Editing a minibinder against a Caballeronia bacteriophage protein

The target, a bacteriophage protein from Caballeronia or possibly one domain of it: MIKKDWIVPSTGALATVHVVAQVQLDYSGSNTLTASVSSFVDEAAYAANKFAMFVQQIPIDGLPADGENPQDYAYARLVEAVPDGEVTPYANRRVFALGEIVPNAVAAPE

The starting design, a minibinder of 83 residues: SLEEADAEFERLQRQTVAFFADESAFESREAQVRFARRFLRFLDRAERDPGRFSPRIRQVVEGRRERPGEAFERLRALIRAAQ

Structure prediction before any mutation:
């Protein structure tokens, strides 16, 4: 999971834990990974299976290498520092830049 | 006034965090419904008369309009269940 303070745009309320719940890999030509990121008030809310305050799809250019875990790849790409002078077509691509990746102690969402 | 609107917004933000952290933090289901109605009405007022609200509140109104998200689906469901 990613730890980062983020003001949810639709509520103005603070969410602090962000989980890559799904990844979709597109090999058809774009070679993109789309991460479905669920944002929670905190780790306790996630662990207790509370409602996410916000869910968003974040397209990431590039695919994981053979043998690389796609979820781990998505986390690493989401927290990358914003490149100098970047012009991105995706308004939400860098929302989680410089976030802290911490282990998911919770096993599977159920 | 702008000060009164900002104070109400800050109170609603604390309640939003409490609700999504643990809805049992509210004393009753009725208290949850009162919160949900108050927040939706507050944002509706800001949408209708944006000049009376700070830029921060206006940004939230725009964010809700563009992408209301799961939060408002949950709050509306709570209100419907109370009717």
């Amino acid at each position: 999971m990613i730890k980062k303070d983020w003001i949810v745009p639709s509520t103005g309320a603070l969410a602090t834990v962000h989980v890559v719940a799904q990844v979709q890999l597109d090999y058809s030509g774009s070679n993109t990974l789309t991460a479905s990121v669920s944002s929670f008030v905190d780790e306790a809310a996630y662990a207790a299976n509370k409602f996410a305050m916000f869910v968003q799809q974040i397209p990431i250019d590039g695919l994981p290498a053979d043998g690389e875990n796609p979820q781990d790849y998505a986390y690493a790409r989401l927290v990358e520092a914003v490149p100098d002078g970047e012009v991105t077509p995706y308004a939400n691509r860098r929302v989680f830049a410089l976030g802290e990746i911490v282990p998911n102690a919770v096993a599977a969402p159920e | 006034s702008l000060e009164e609107a900002d104070a109400e917004f800050e109170r609603l933000q604390r309640q939003t965090v409490a609700f999504f952290a643990d809805e049992s933090a509210f004393e009753s289901r009725e208290a949850q419904v009162r919160f949900a109605r108050r927040f939706l009405r507050f944002l509706d007022r800001a949408e209708r008369d944006p000049g009376r609200f700070s830029p921060r509140i206006r940004q939230v109104v725009e964010g809700r309009r563009e992408r209301p998200g799961e939060a408002f689906e949950r709050l509306r469901a709570l209100i419907r269940a109370a009717q």

The site lay mainly along two stretches of the target. One ran from a loop at P9, S10 and T11 into a strand at G12, A13 and L14. The other ran from a loop at K50, F51 and A52 into a hydrophobic strand at M53, F54 and V55, with V41 nearby. The binder faced them chiefly with its first and fourth helices and the adjoining loops.

All structures and binding changes described here came from a computational model, not from experiments. Each mutant was made from the baseline, meaning the best design so far, and compared with it.

The first edit, F20L in the binder's first helix, greatly reduced predicted binding. The phenylalanine had rested against target F51 and M53, whereas the leucine mutant could not be placed reliably on the target. Leucine is also hydrophobic, so this patch probably depended on the size or flat face of the ring.

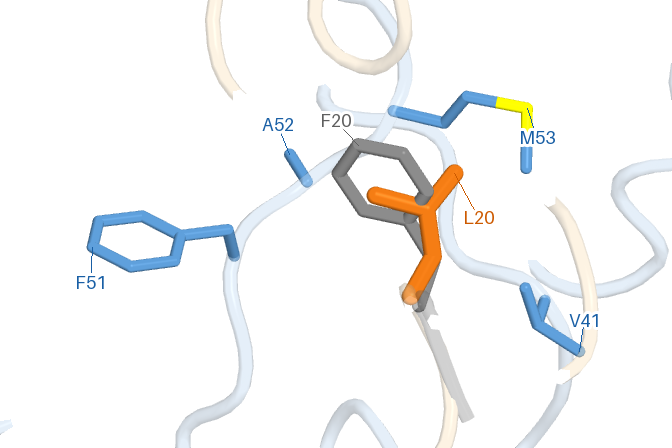
F20L beside target V41, F51, A52 and M53, with the old side chain in gray, the new one in orange and target residues in blue. Dashes in these pictures mark polar contacts in a single prediction; a bond that most other predictions lack is treated as absent in the text.

R64Q, in the third helix, was far inferior by the score. Arginine had lain against target S10, and with glutamine the binding position became uncertain. The shorter, neutral side chain may have lacked the reach or charge needed there.

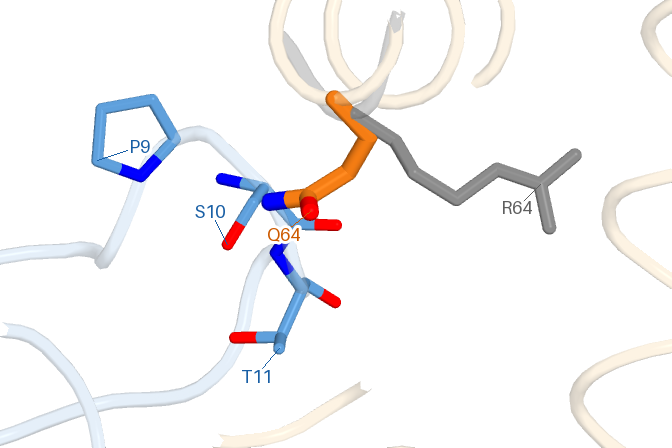
R64Q with target P9, S10 and T11.

With Q59H, in the same helix, predicted binding was sharply reduced. The glutamine had only grazed target P9, yet histidine left no dependable model of the complex. So faint a contact did not explain the loss.

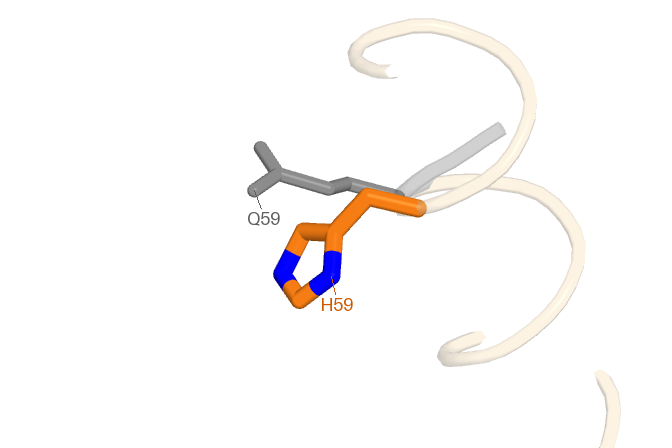
Q59H, with no target residue near enough to draw.

F9I, in the first helix, gave a much inferior score. The binder's ring had been at the margin of target T11 and G12, and the mutant had no clear placement. Phenylalanine may have mattered more for the binder's own packing than for direct contact.

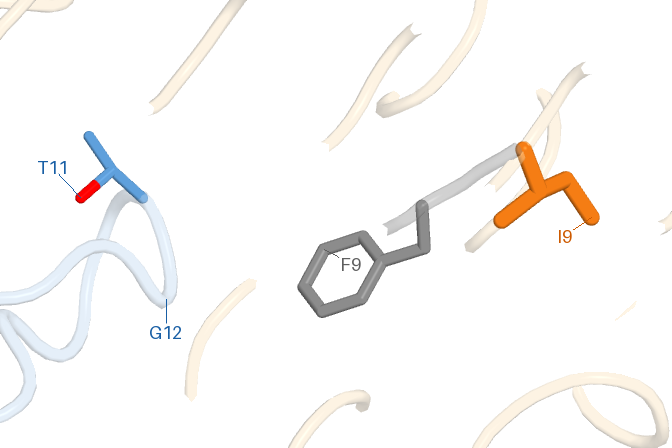
F9I near target T11 and G12.

Predicted binding was heavily reduced by R64H. Arginine's contact with target S10 gave way to an uncertain complex, as it had with glutamine. Histidine too is shorter and usually neutral, which suggested the same shortcoming.

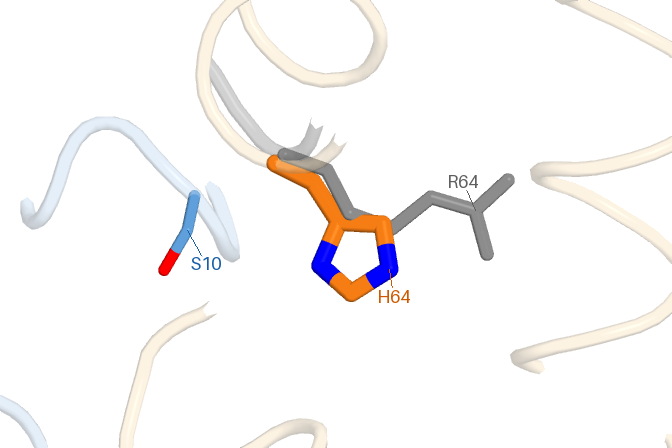
R64H beside target S10.

T16V, in the first helix, improved predicted binding. Threonine had touched target A13, and valine kept that contact while also meeting target M53. The two side chains are similar in shape, but valine has a methyl in place of the hydroxyl, which probably suited these nonpolar neighbors better. This mutant became the baseline.

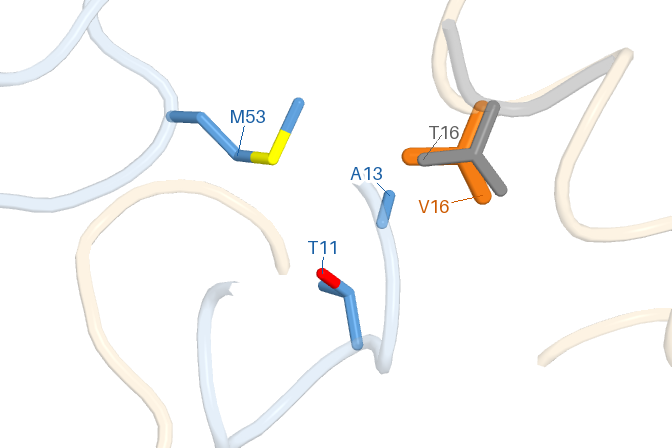
T16V with target T11, A13 and M53.

E23P, in the loop after the first helix, left predicted binding essentially unchanged. Glutamate and proline both just brushed target K50, so the negative charge at this position apparently contributed little. The edit was not kept.

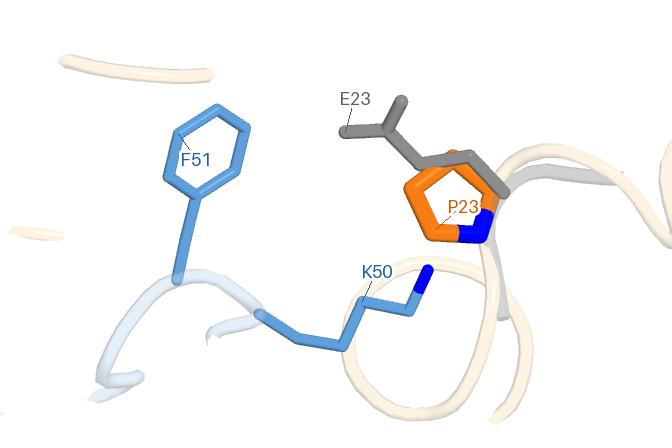
E23P near target K50 and F51.

At the same position, E23Y proved far inferior by the score. Tyrosine made no lasting contact with the target, and packing was lost elsewhere, between binder Q13 and target G12 and between binder V16 and target A13. Since proline had been tolerated, the missing charge was an unlikely cause. The bulky ring may instead have shifted how the first helix sat.

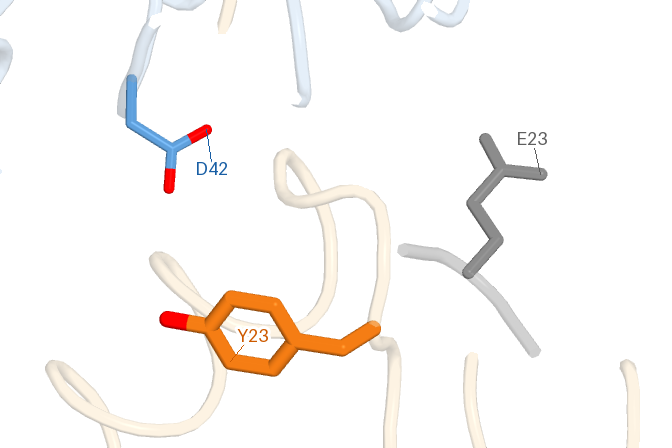
E23Y with target D42.

E70P, at the start of the fourth helix, was superior by the score. Glutamate had leaned on target V55 and hydrogen-bonded to its backbone, while proline spread its contact across target M53, F54 and V55. Proline often fits the first turn of a helix, and its nonpolar ring probably suited this hydrophobic strand. The gain came even though binder F20 lost contact with target A52 and binder A71 lost a backbone hydrogen bond to target M53. E70P joined T16V in the baseline.

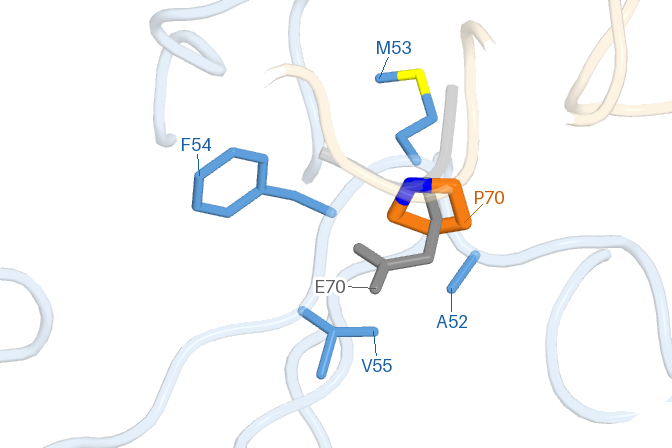
E70P alongside target A52, M53, F54 and V55.

V17L, in the first helix, brought a large reduction in predicted binding. Valine had sat at the edge of target A13, L14 and V41, and the leucine mutant yielded no trustworthy arrangement. There may have been too little room for a longer side chain.

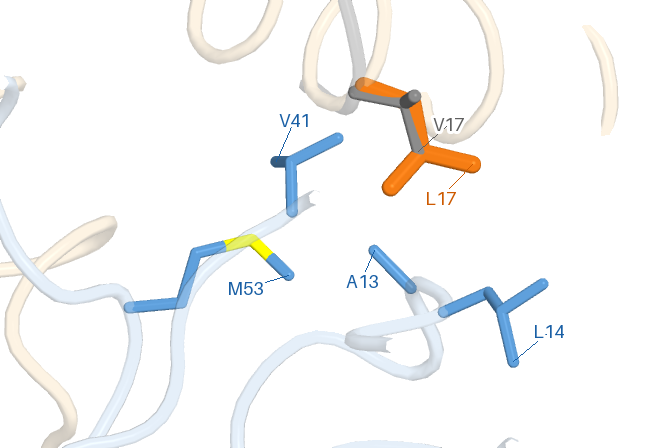
V17L among target A13, L14, V41 and M53.

The third-helix mutant G63L was much inferior by the score. Glycine had skimmed target P9 and S10, and with leucine the binder's position was unresolved. Having no side chain plausibly let the helix approach that loop.

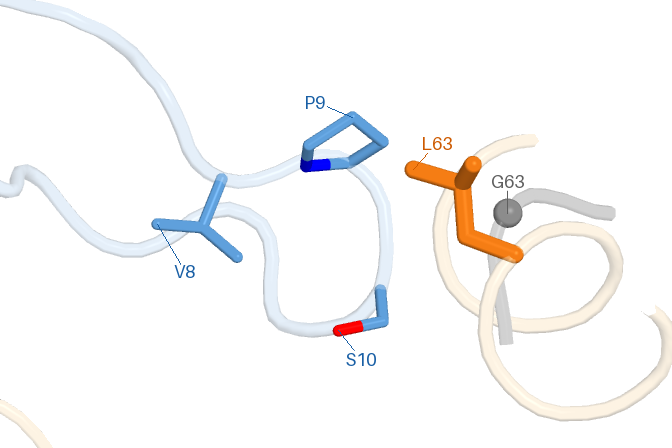
G63L facing target V8, P9 and S10.

With A46V, in the second helix, predicted binding was greatly reduced. The alanine had no consistent target contact, yet the mutant could not be placed with confidence. The interface offered no explanation, although the branched valine might have disturbed the binder's fold.

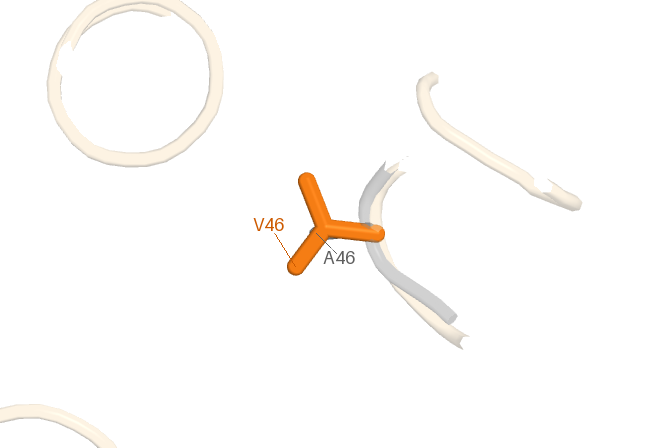
A46V, with no target residue within drawing distance.

P68Q, in the loop before the fourth helix, strongly reduced predicted binding. The proline's backbone had formed a hydrogen bond to target S10, and glutamine left the complex poorly defined. Glutamine could offer the same backbone oxygen, so proline's rigidity may have been what held it in position.

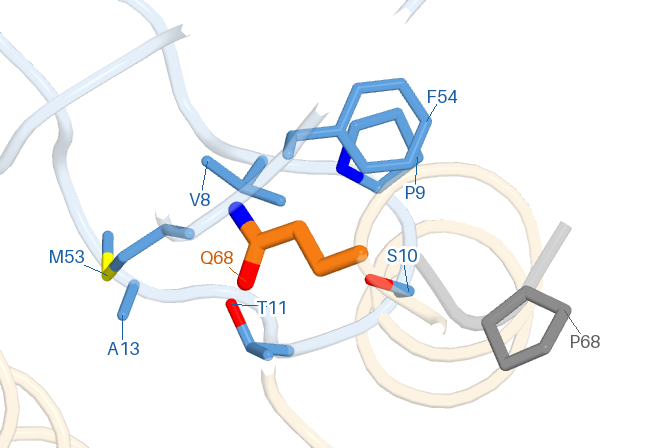
P68Q with target V8, P9, S10, T11, A13, M53 and F54.

Predicted binding was improved by F72H, in the fourth helix. Phenylalanine had pressed against target S10 and T11. Histidine gave up the T11 contact but stayed against S10 and hydrogen-bonded to its backbone, and the backbone bond between binder A71 and target M53 returned. A ring able to form hydrogen bonds was probably a better match for this polar loop. The edit was carried into the baseline.

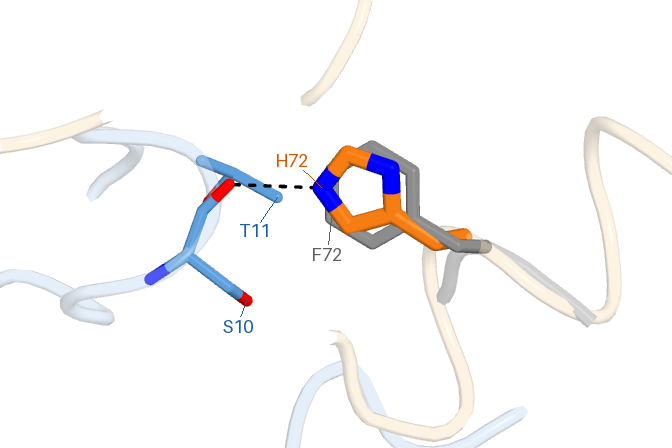
F72H beside target S10 and T11.

R64Y was far inferior to that baseline by the score. Where arginine had met target S10, tyrosine gave no reliable complex. Bulk alone seemed insufficient, and the results for glutamine, histidine and tyrosine all fitted a need for a long, flexible, positively charged side chain.

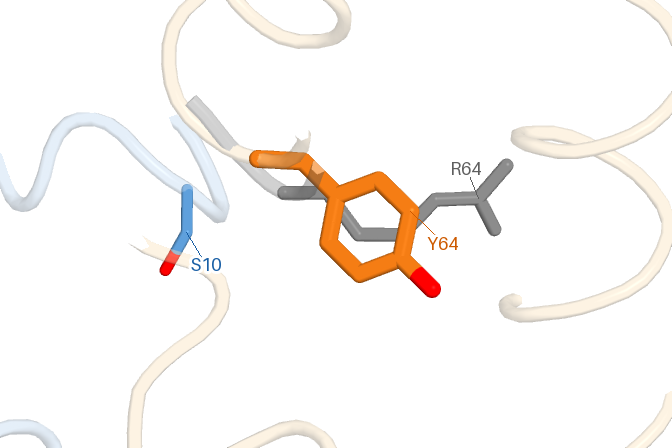
R64Y next to target S10.

A21E, at the end of the first helix, reduced predicted binding by a wide margin. Alanine had nestled against target V41, while the glutamate mutant had no convincing placement. A larger, charged group was probably hard to accommodate against valine.

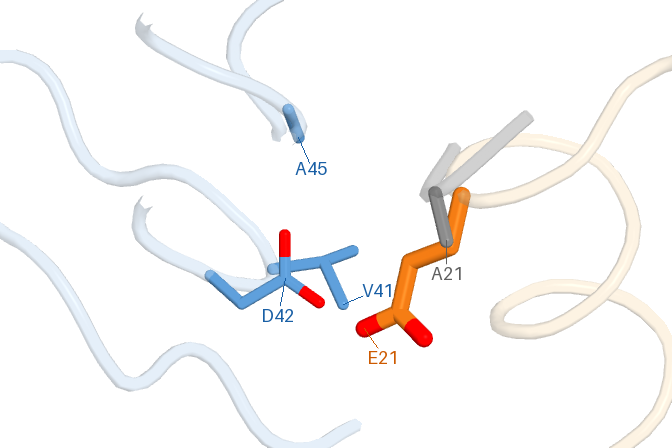
A21E with target V41, D42 and A45.

F9E came out much inferior by the score. The binder's phenylalanine had made only glancing contact with target T11, and glutamate, like isoleucine earlier, left the binding position in doubt. The contacts explained little, but losses with both a nonpolar and a charged replacement suggested a structural role for the ring.

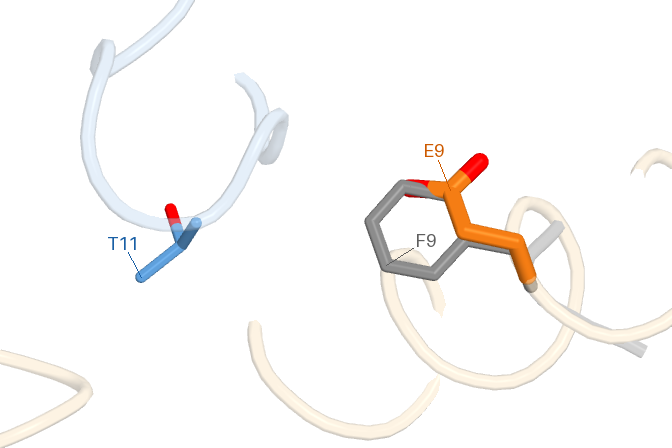
F9E near target T11.

The best design was T16V+E70P+F72H, which had a confidently modelled interface and was far superior to the start by the score. Its sequence: SLEEADAEFERLQRQVVAFFADESAFESREAQVRFARRFLRFLDRAERDPGRFSPRIRQVVEGRRERPGPAHERLRALIRAAQ

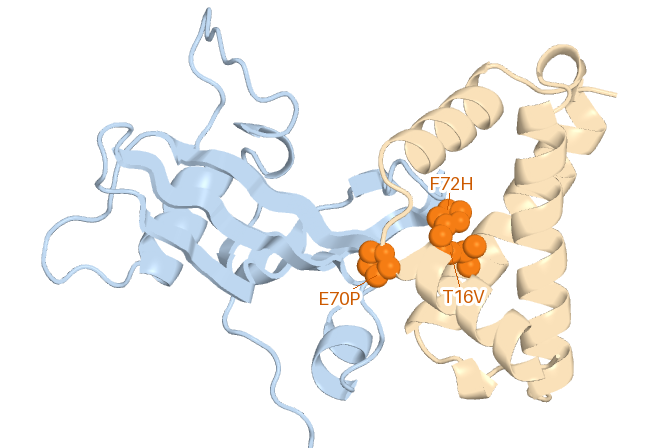
The whole final complex, with the target in pale blue, the binder in pale orange and the side chains changed by T16V+E70P+F72H as orange spheres.

For this target, the predictions favored nonpolar side chains over the hydrophobic part of the site. That meant valine at binder position 16 against target A13, an aromatic ring at 20 against target F51 and M53, a small alanine at 21 against target V41, and proline at 70 along target A52 to V55. At target S10, they favored arginine at binder position 64, proline at 68 and histidine at 72, with the proline's backbone and the histidine's ring supplying hydrogen bonds.

The best model also had hydrogen bonds from binder Q13 to target G12 and from binder A71 to target M53, plus a salt bridge from binder D22 to target K50. Binder F39 and V60 covered target T11, while binder R67 and R74 lay against target F54 and F51, respectively. None of these binder positions was edited, so their preferences remained untested.

The predictions disfavored added bulk at binder positions 17, 21 and 63, tyrosine at 23, and every replacement tried at 20, 64 and 68. They also favored keeping binder F9, A46 and Q59, a reminder that having little contact with the target did not make a position safe to change.